An aspartate on a helix of the gammaproteobacterial cell division protein ZapA lies at the heart of the site examined here, cradled by the second heavy-chain loop of an antibody Fv. All structures are computed, and the effect of each change on binding is likewise judged by computation rather than measured.

Target sequence: MSREGVKVVIMDRQFTVACKKNEQDDLLDAAAHLDKQLRVVQAQSKVVGLEHCAIITALNLSNELLQLRRSSQVPGDLNARLQALTARVEKAVSRNQSDETA

Starting Fv: VH: QVQLLESGGKLVKPGGSLRLSCAASGFILGDYSAIWIRQAPGKGLEWISYIGRFGYYKIYADSLMGRFTISRDNAKNSLYLQMNSLRTEDTAVYYCARHHSGDDDDDDSSNYVDHWGQGTLVTVSS VL: DIVMTQSPLSLPVTPGEPASISCRSSQSLLDSDGDSDLEWYLQKPGQSPQLLIYLARYRFSGVPDRFSGSGSGTDFTLKISRVEAEDAGVYYCMQDYTYPNTFGGGTKVEIK

Predicted structure:
Amino acid sequence: MSREGVKVVIMDRQFTVACKKNEQDDLLDAAAHLDKQLRVVQAQSKVVGLEHCAIITALNLSNELLQLRRSSQVPGDLNARLQALTARVEKAVSRNQSDETA
Amino acid sequence: QVQLLESGGKLVKPGGSLRLSCAASGFILGDYSAIWIRQAPGKGLEWISYIGRFGYYKIYADSLMGRFTISRDNAKNSLYLQMNSLRTEDTAVYYCARHHSGDDDDDDSSNYVDHWGQGTLVTVSS
Amino acid sequence: DIVMTQSPLSLPVTPGEPASISCRSSQSLLDSDGDSDLEWYLQKPGQSPQLLIYLARYRFSGVPDRFSGSGSGTDFTLKISRVEAEDAGVYYCMQDYTYPNTFGGGTKVEIK
Repeated sequence: MSREGVKVVIMDRQFTVACKKNEQDDLLDAAAHLDKQLRVVQAQSKVVGLEHCAIITALNLSNELLQLRRSSQVPGDLNARLQALTARVEKAVSRNQSDETA
Repeated sequence: QVQLLESGGKLVKPGGSLRLSCAASGFILGDYSAIWIRQAPGKGLEWISYIGRFGYYKIYADSLMGRFTISRDNAKNSLYLQMNSLRTEDTAVYYCARHHSGDDDDDDSSNYVDHWGQGTLVTVSS
Repeated sequence: DIVMTQSPLSLPVTPGEPASISCRSSQSLLDSDGDSDLEWYLQKPGQSPQLLIYLARYRFSGVPDRFSGSGSGTDFTLKISRVEAEDAGVYYCMQDYTYPNTFGGGTKVEIK
């Protein structure tokens, strides 16, 4: 799929970003979201320049992304833990079954 | 069954305000961008507003002169159009529609409006 | 904004005869994939519009094969090989190349 130059507007400034055609609408949504976040930060710190607002906004978004990743993350050893649990259950079945598992 | 159902159309005096709703069923509205289109009695179709699937990017026809606001609530599977400072020229049937943009499937780059609601009539008259 | 011009405005057709509707855009609708971002819609009397053709030439699901779209860039044609009574209504083209998307003025197809 060919990439196109897509014009986005952020803080009343125009940028051209290359993206695939099927990504253009999502890019426009992301640019509009960023613009909104930048304007919130600018309103809180009216005397600072755009670069400062952009750095604070990027930091806030990066923090939110990391928090979202942590809350949604599945342990990387899930398969290993499932296999270990299976083995423990098989060994424990010989006598009285203790329901340690959920 | 993919369905879109508009509501809220009624008689309003010039200068008044009205909020239209569009309820989606049979699919997840949040996977799609969406549009409002209107049709004055006996006239053609007029695209009036677009909203991206995450609800941030919004485009309006210049003819609206900033009087309308599109919004969506993906948790309620719904789309909205807030209409302010209504004029007699705004009298029309208002349709909501699902705008398909290419999905994650390979080479599906097509854009089209594949489902329309049945419409809700807004009449602006003294 | 891209201006879409349809002709004719009204098209009376005898059942079983072909029909041809023209749509022209004020600028090219050709995208980077080599497709033209044009759709055709039919609005039957008393109904909401329904999609017929997308990307200028592909029939949407459930659309009879008597409907065909052709053209590229700025000049587009919708053809109905043998018009049936159920084909009566107003046909609209729409460009889906850039926002705001825009419609043609419509072509009313009447069955005599």

Binder residues carry the prefix HC (heavy chain) or LC (light chain), and residues without a prefix belong to ZapA. Numbering is sequential along each chain. Each variant is made from the incumbent, the best design so far, and compared with it.

In the starting model, the CDR-H2 residues HC R53, HC F54, HC Y56 and HC Y57 make backbone hydrogen bonds to that aspartate, D29. HC R53 also forms a salt bridge with D26, while HC Y50, HC S101 and LC Y99 hydrogen-bond to D25. CDR-H3 meets M1, K21 and N22, and CDR-L1 contacts S2 and E4 and pairs with K21 through LC D31 and LC D37.

Variant HC G55Y/G102N gives a large loss in predicted affinity. HC G55 originally grazes D29 and HC G102 grazes N22, and with both replaced the Fv cannot be placed reliably. Glycine permits tight turns and close approach, so either loop may be unable to house a larger residue.

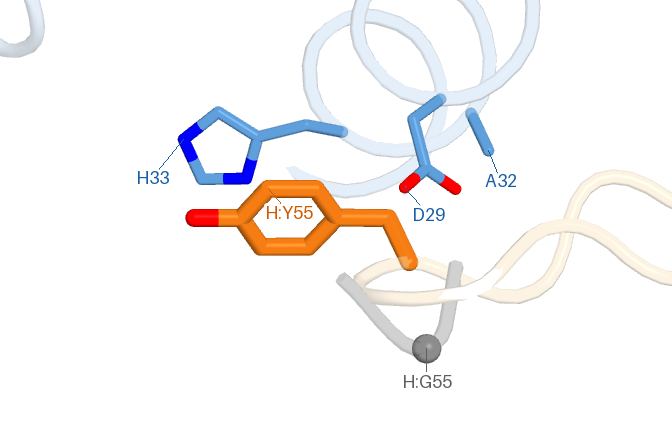
HC G55Y is shown near target D29, A32 and H33, with the old side chain gray, the new one orange and target residues blue. Throughout, dashed lines are the polar contacts of just the one model drawn; the discussion ignores those that don't recur across predictions.

HC R53I/Y56G/D107E is predicted to be strongly affinity-reducing. Isoleucine cannot keep the salt bridge to D26, and glycine removes the ring that lies along D29, A32, H33 and K36. No dependable binding mode emerges. These losses are likelier causes than the conservative change at HC D107, which only brushes M1.

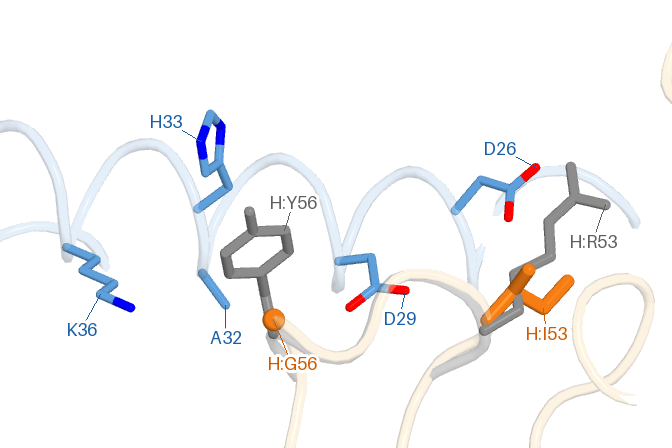
HC Y56G and HC R53I are overlaid on the earlier pose beside target D26, D29, A32, H33 and K36.

The HC D103H/LC D33M substitutions are roughly neutral with respect to computed affinity. Histidine rests against N22 in place of a backbone hydrogen bond, and methionine trades a hydrogen bond with the S2 backbone for packing against K21. The new contacts may offset the old, and the incumbent is retained.

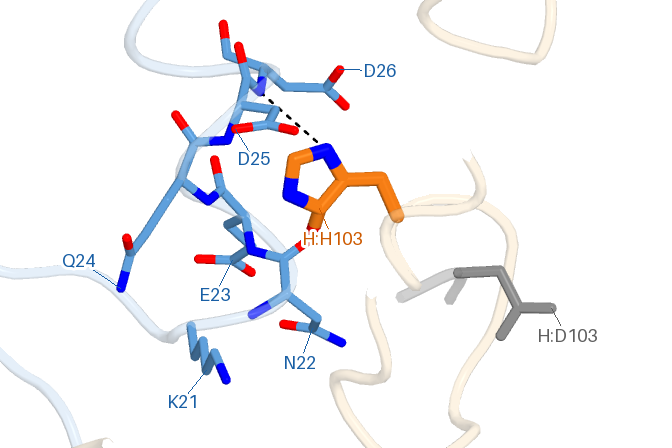
HC D103H is shown with target K21 through D26, the old binder overlaid on the new pose.

For HC Y56F/Y57D, the computed verdict is an impaired binder. The tyrosines originally cover the helix between L28 and K36, but the variant docks differently, with HC F56 against L59, N60 and N63 and HC D57 against S45 and I56. A carboxylate replacing the ring beside L28 and acidic D29 plausibly disfavors the original site.

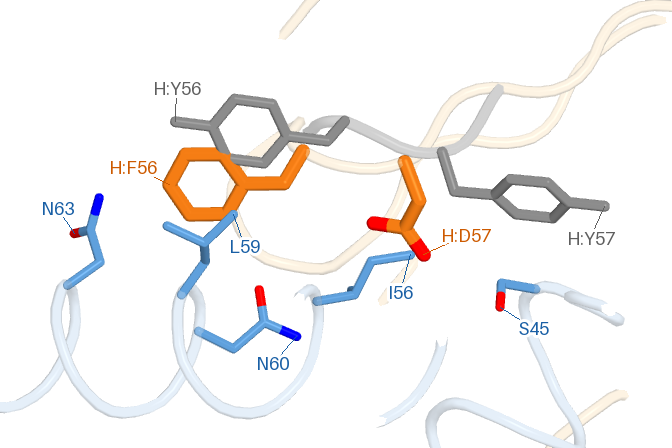
HC Y56F/Y57D is shown with target S45, I56, L59, N60 and N63, the old binder overlaid on the new pose.

Taken together, HC R53L/F54L appears to disfavor predicted binding strongly. Both original residues hydrogen-bond to D29 through the backbone, with the arginine also pairing with D26 and the phenylalanine lying against D29. Leucines supply neither the charge nor the flat ring, which may explain why no credible complex forms in the model.

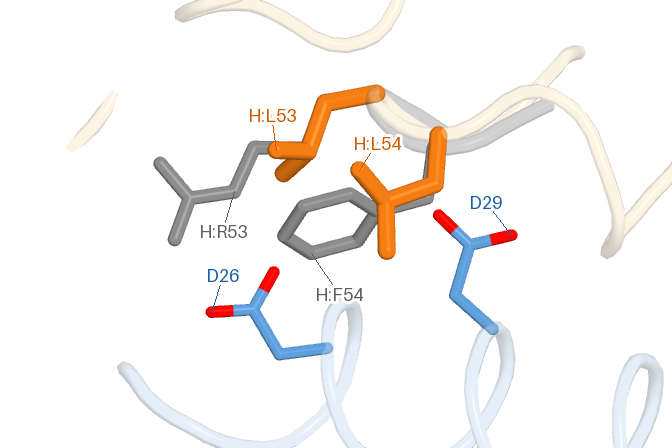
HC R53L/F54L is overlaid on the earlier pose beside target D26 and D29.

After HC Y57W/HC N111A/LC S32A, the Fv is expected to hold ZapA more loosely than the incumbent does. Tryptophan keeps the contacts with L28 and D29 and reaches D25. However, LC A32 loses the serine's hydrogen bonds to S2 and E4, and HC A111 gives up a glancing contact with K21. The added packing seemingly fails to compensate.

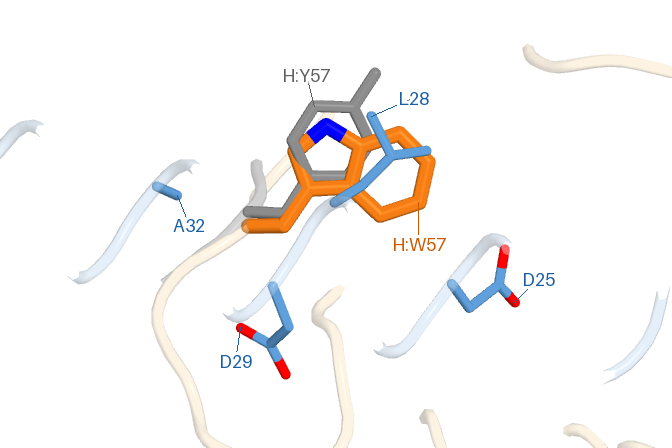
HC Y57W is shown with target D25, L28, D29 and A32.

Variant HC G55S/HC Y56R/LC D33T shows a steep fall in predicted affinity. Its placement is too uncertain to tell whether threonine preserves the bond to S2. Arginine would replace a packed ring with positive charge near K36, and even serine may strain the glycine turn beside D29.

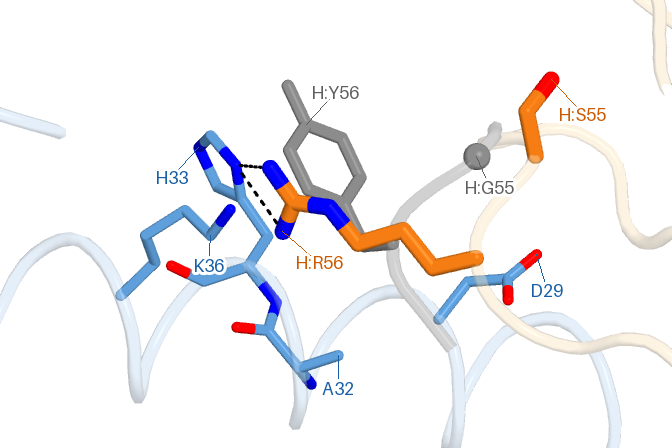
HC G55S/Y56R is shown with target D29, A32, H33 and K36.

LC D33N/Y99K is computed to be affinity-enhancing and becomes the incumbent. In CDR-L3, lysine converts the tyrosine's hydrogen bond with D25 into a salt bridge. In CDR-L1, asparagine keeps the hydrogen bond to the S2 backbone while shedding a negative charge. Both changes plausibly suit this largely acidic surface, and their contributions cannot be separated.

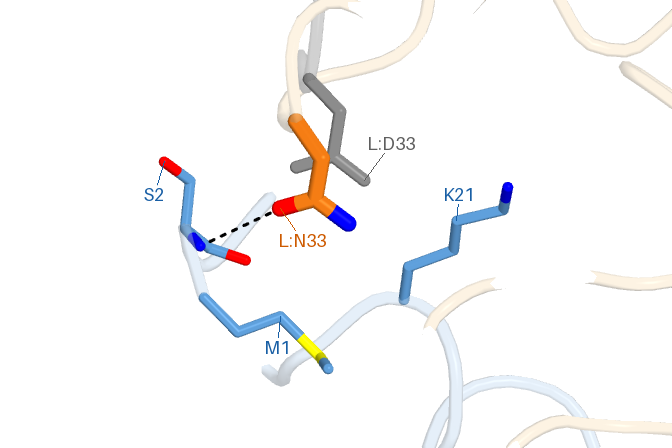
LC D33N is shown with target M1, S2 and K21.

The HC Y57W/LC D31E substitutions reduce modelled affinity. Tryptophan again reaches D25, and the longer glutamate keeps the K21 salt bridge but brings its charge close to E4. The Fv shifts, losing the contact of HC S109 with M1, its backbone bond to K21, and the backbone bond from LC S32 to S2. Repulsion, added bulk or both may be responsible.

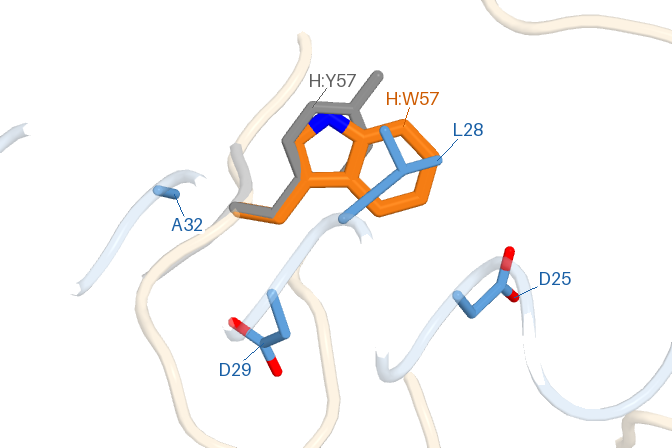
HC Y57W is shown with target D25, L28, D29 and A32, the old binder overlaid on the new pose.

HC Y56F/S109D is predicted to be an equivalent binder and is not carried forward. Phenylalanine reproduces the tyrosine's contacts with D29, A32, H33 and K36, suggesting that the hydroxyl is dispensable. HC D109 keeps the backbone hydrogen bond to K21 but lacks the serine's packing against M1 and K21.

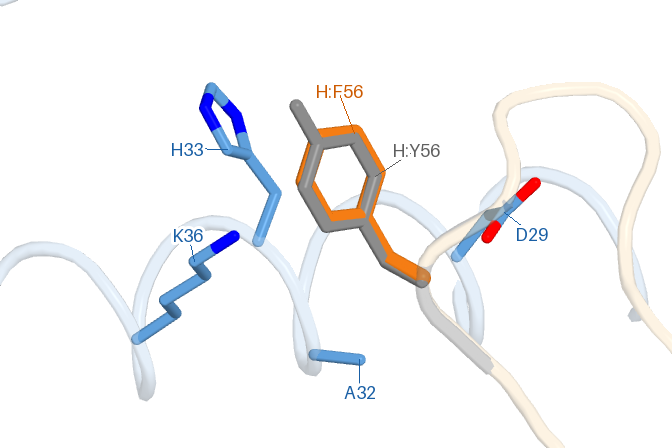
HC Y56F is shown with target D29, A32, H33 and K36, the old binder overlaid on the new pose.

As a pair, HC G55L/D103T appears to disfavor computed binding heavily. The two positions remain in marginal contact with D29 and N22, respectively. Nearby, HC F54 gains contact with D26 while HC Y56 loses K36. This hints at a distorted CDR-H2 turn, although the contacts do not explain so large a loss.

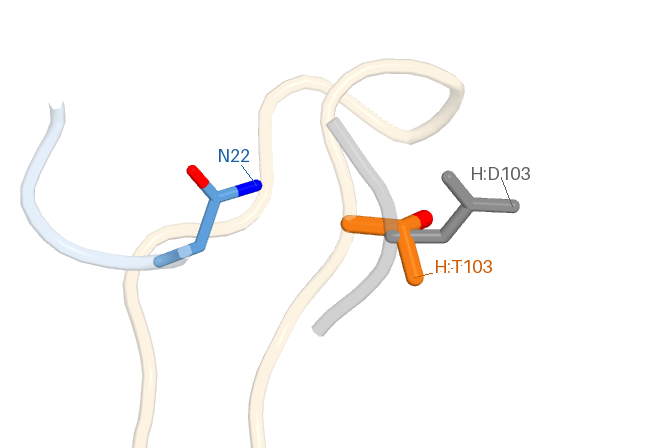
HC D103T is shown beside target N22.

With HC G52E/D103E, the modelled grip on ZapA is far looser than the incumbent's. The original residues only skim D29 and N22, respectively, and the variant has no well-defined pose. Glutamate at HC 52 would push bulk and negative charge toward D25 and D29, probably a harsher change than lengthening the acid at HC 103.

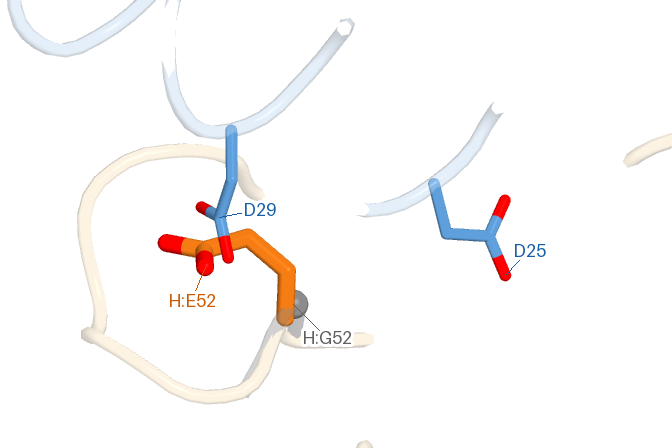
HC G52E is overlaid on the earlier pose beside target D25 and D29.

Variant HC S33T/LC D31R gives approximate parity in predicted affinity, so the incumbent stands. Threonine in CDR-H1 makes fuller contact with D25, whereas arginine turns the K21 salt bridge into a meeting of like charges. The pose shifts, bringing HC Y57 against A32 but breaking hydrogen bonds from HC S109 to K21 and from CDR-L1 to S2. Better packing may balance the polar losses.

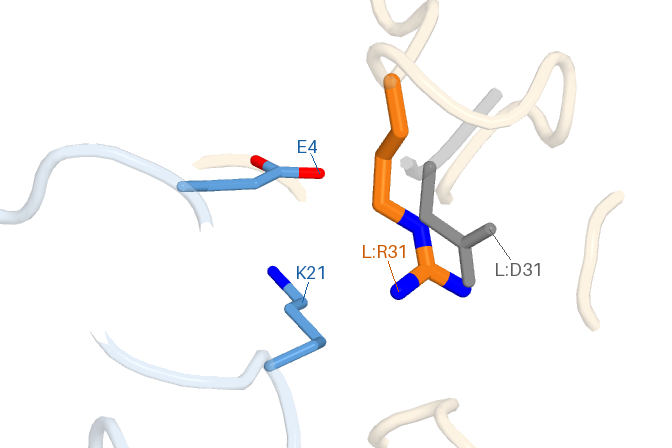
LC D31R is shown with target E4 and K21.

HC S109D/N111K is predicted to be affinity-enhancing and is adopted. HC D109 retains the serine's contacts with M1 and K21 and adds a salt bridge to K21, while HC K111 lies against K21, which the asparagine scarcely reaches. HC D108 gains a backbone hydrogen bond to N22, and LC S32 loses its own to S2. Because HC S109D brings no gain alongside HC Y56F, the lysine may contribute, perhaps by organizing the aspartate-rich CDR-H3.

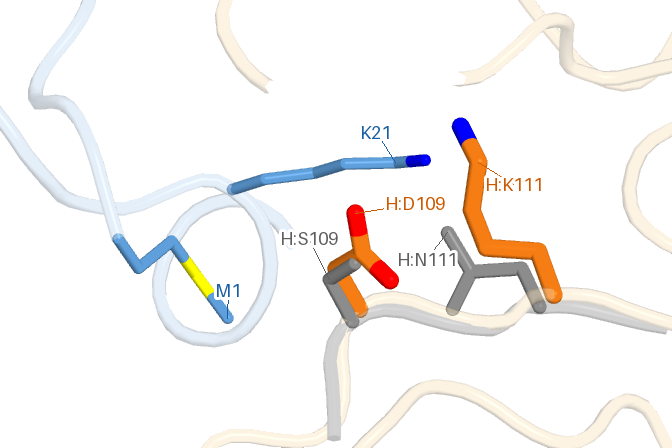
HC S109D/N111K is shown with target M1 and K21, the old binder overlaid on the new pose.

The HC S33Q/HC Y56F/LC Y97R substitutions enhance predicted affinity and are carried forward. LC R97 forms a salt bridge with E4 from a position that previously has no lasting target contact. Glutamine packs against D25, which serine hardly reaches, and phenylalanine again preserves the tyrosine's contacts. The new interactions presumably outweigh two costs: LC D31 now sits close to like-charged E4, and HC D109 loses its salt bridge with K21.

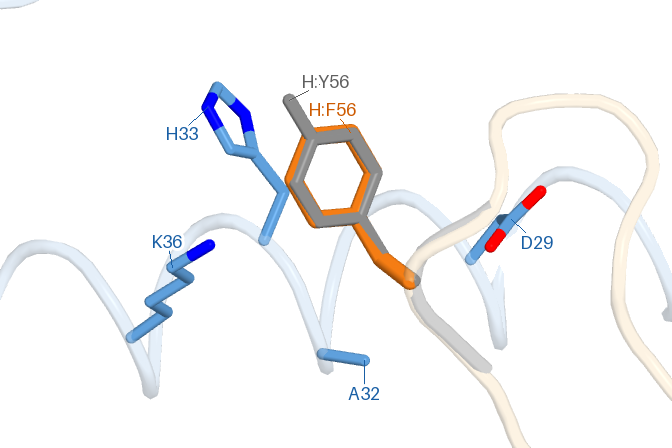
HC Y56F is shown with target D29, A32, H33 and K36.

For HC Y50N/G52H, the prediction is a severely impaired binder. No trustworthy pose is found. Asparagine is probably too short to replace the tyrosine's hydrogen bond to D25, and histidine may crowd the approach to D29. As with the earlier glutamate, the result is consistent with little room at HC 52.

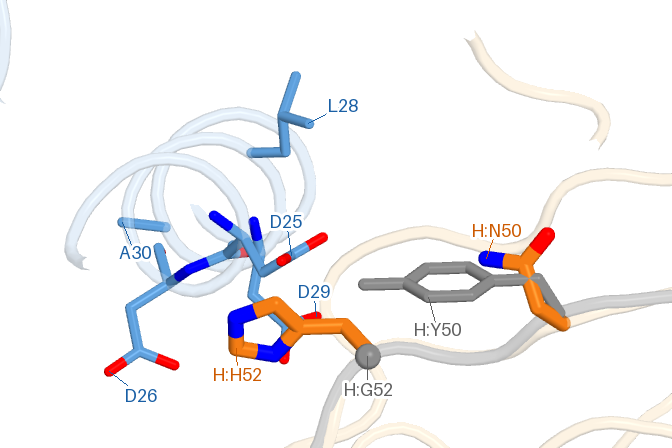
HC Y50N/G52H is overlaid on the earlier pose beside target D25, D26, L28, D29 and A30.

In combination, HC F54L/F56N appears to disfavor modelled binding sharply. Both positions keep their backbone bonds and packing with D29, and HC N56 still touches A32 and H33 while exchanging packing on K36 for a hydrogen bond. So modest a change in contacts leaves the loss largely unexplained, though smaller side chains probably cover the helix less fully than rings do.

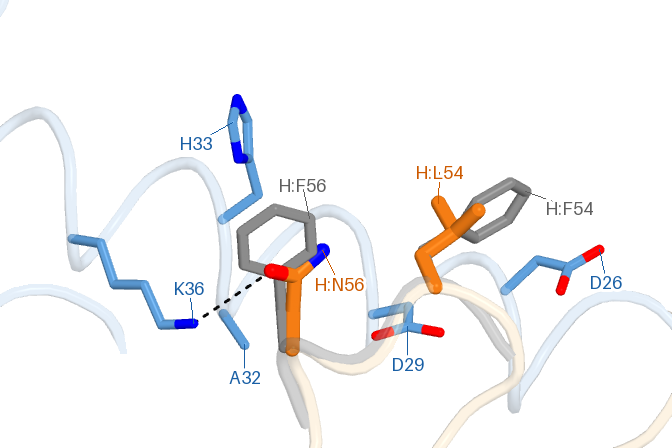
HC F54L/F56N is shown with target D26, D29, A32, H33 and K36.

After HC F56L/K111S, the Fv is expected to hold the target much more loosely than the incumbent does. Leucine retains D29 and H33 but falls short of A32 and K36, and serine all but leaves K21. Although LC S32 gains packing against S2, HC D109 loses M1 and LC N33 loses its bond to S2. Hydrophobicity alone may be insufficient at HC 56, but removing the lysine could also account for the decline.

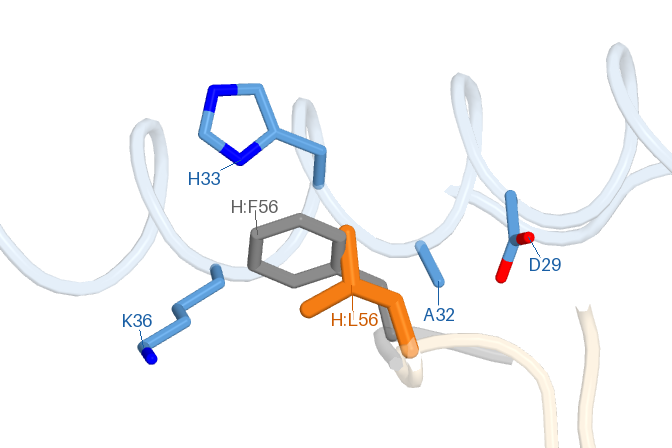
HC F56L is shown with target D29, A32, H33 and K36.

The best design overall combines HC S33Q/Y56F/S109D/N111K with LC D33N/Y97R/Y99K. It is predicted to bind far better than the starting Fv, and its interface is modelled with confidence.

Final Fv: VH: QVQLLESGGKLVKPGGSLRLSCAASGFILGDYQAIWIRQAPGKGLEWISYIGRFGFYKIYADSLMGRFTISRDNAKNSLYLQMNSLRTEDTAVYYCARHHSGDDDDDDDSKYVDHWGQGTLVTVSS VL: DIVMTQSPLSLPVTPGEPASISCRSSQSLLDSNGDSDLEWYLQKPGQSPQLLIYLARYRFSGVPDRFSGSGSGTDFTLKISRVEAEDAGVYYCMQDRTKPNTFGGGTKVEIK

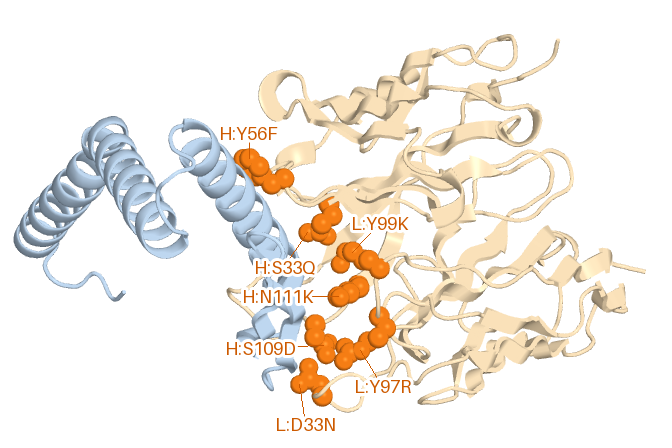
The whole final complex is shown with the target pale blue, the binder pale orange and side chains that differ from the start as orange spheres.

The predictions favor a binder whose CDR-H2 backbone wraps around D29, although paired and triple substitutions leave the role of any single position an inference. The preferred loop has glycines at HC 52 and HC 55, arginine at HC 53 facing D26, and aromatic rings at HC 54, HC 56 and HC 57. Either tyrosine or phenylalanine serves at HC 56 to span the helix from D29 to K36. Variants that fill the glycine positions, remove a ring or place tryptophan at HC 57 all fare worse.

Around this core, the predictions favor long cationic side chains in CDR-L3, with LC K99 facing D25 and LC R97 facing E4. D25 also takes hydroxyl donors at HC 50 and HC 101 and packing from HC Q33, while the neutral polar LC S32 and LC N33 hold the N-terminal segment. K21 is met by LC D37, HC D109 and HC K111, as well as by LC D31, whose salt bridge appears negotiable. The changes to avoid are chiefly those that disturb the CDR-H2 turn or bring negative charge closer to D25, D29 or E4.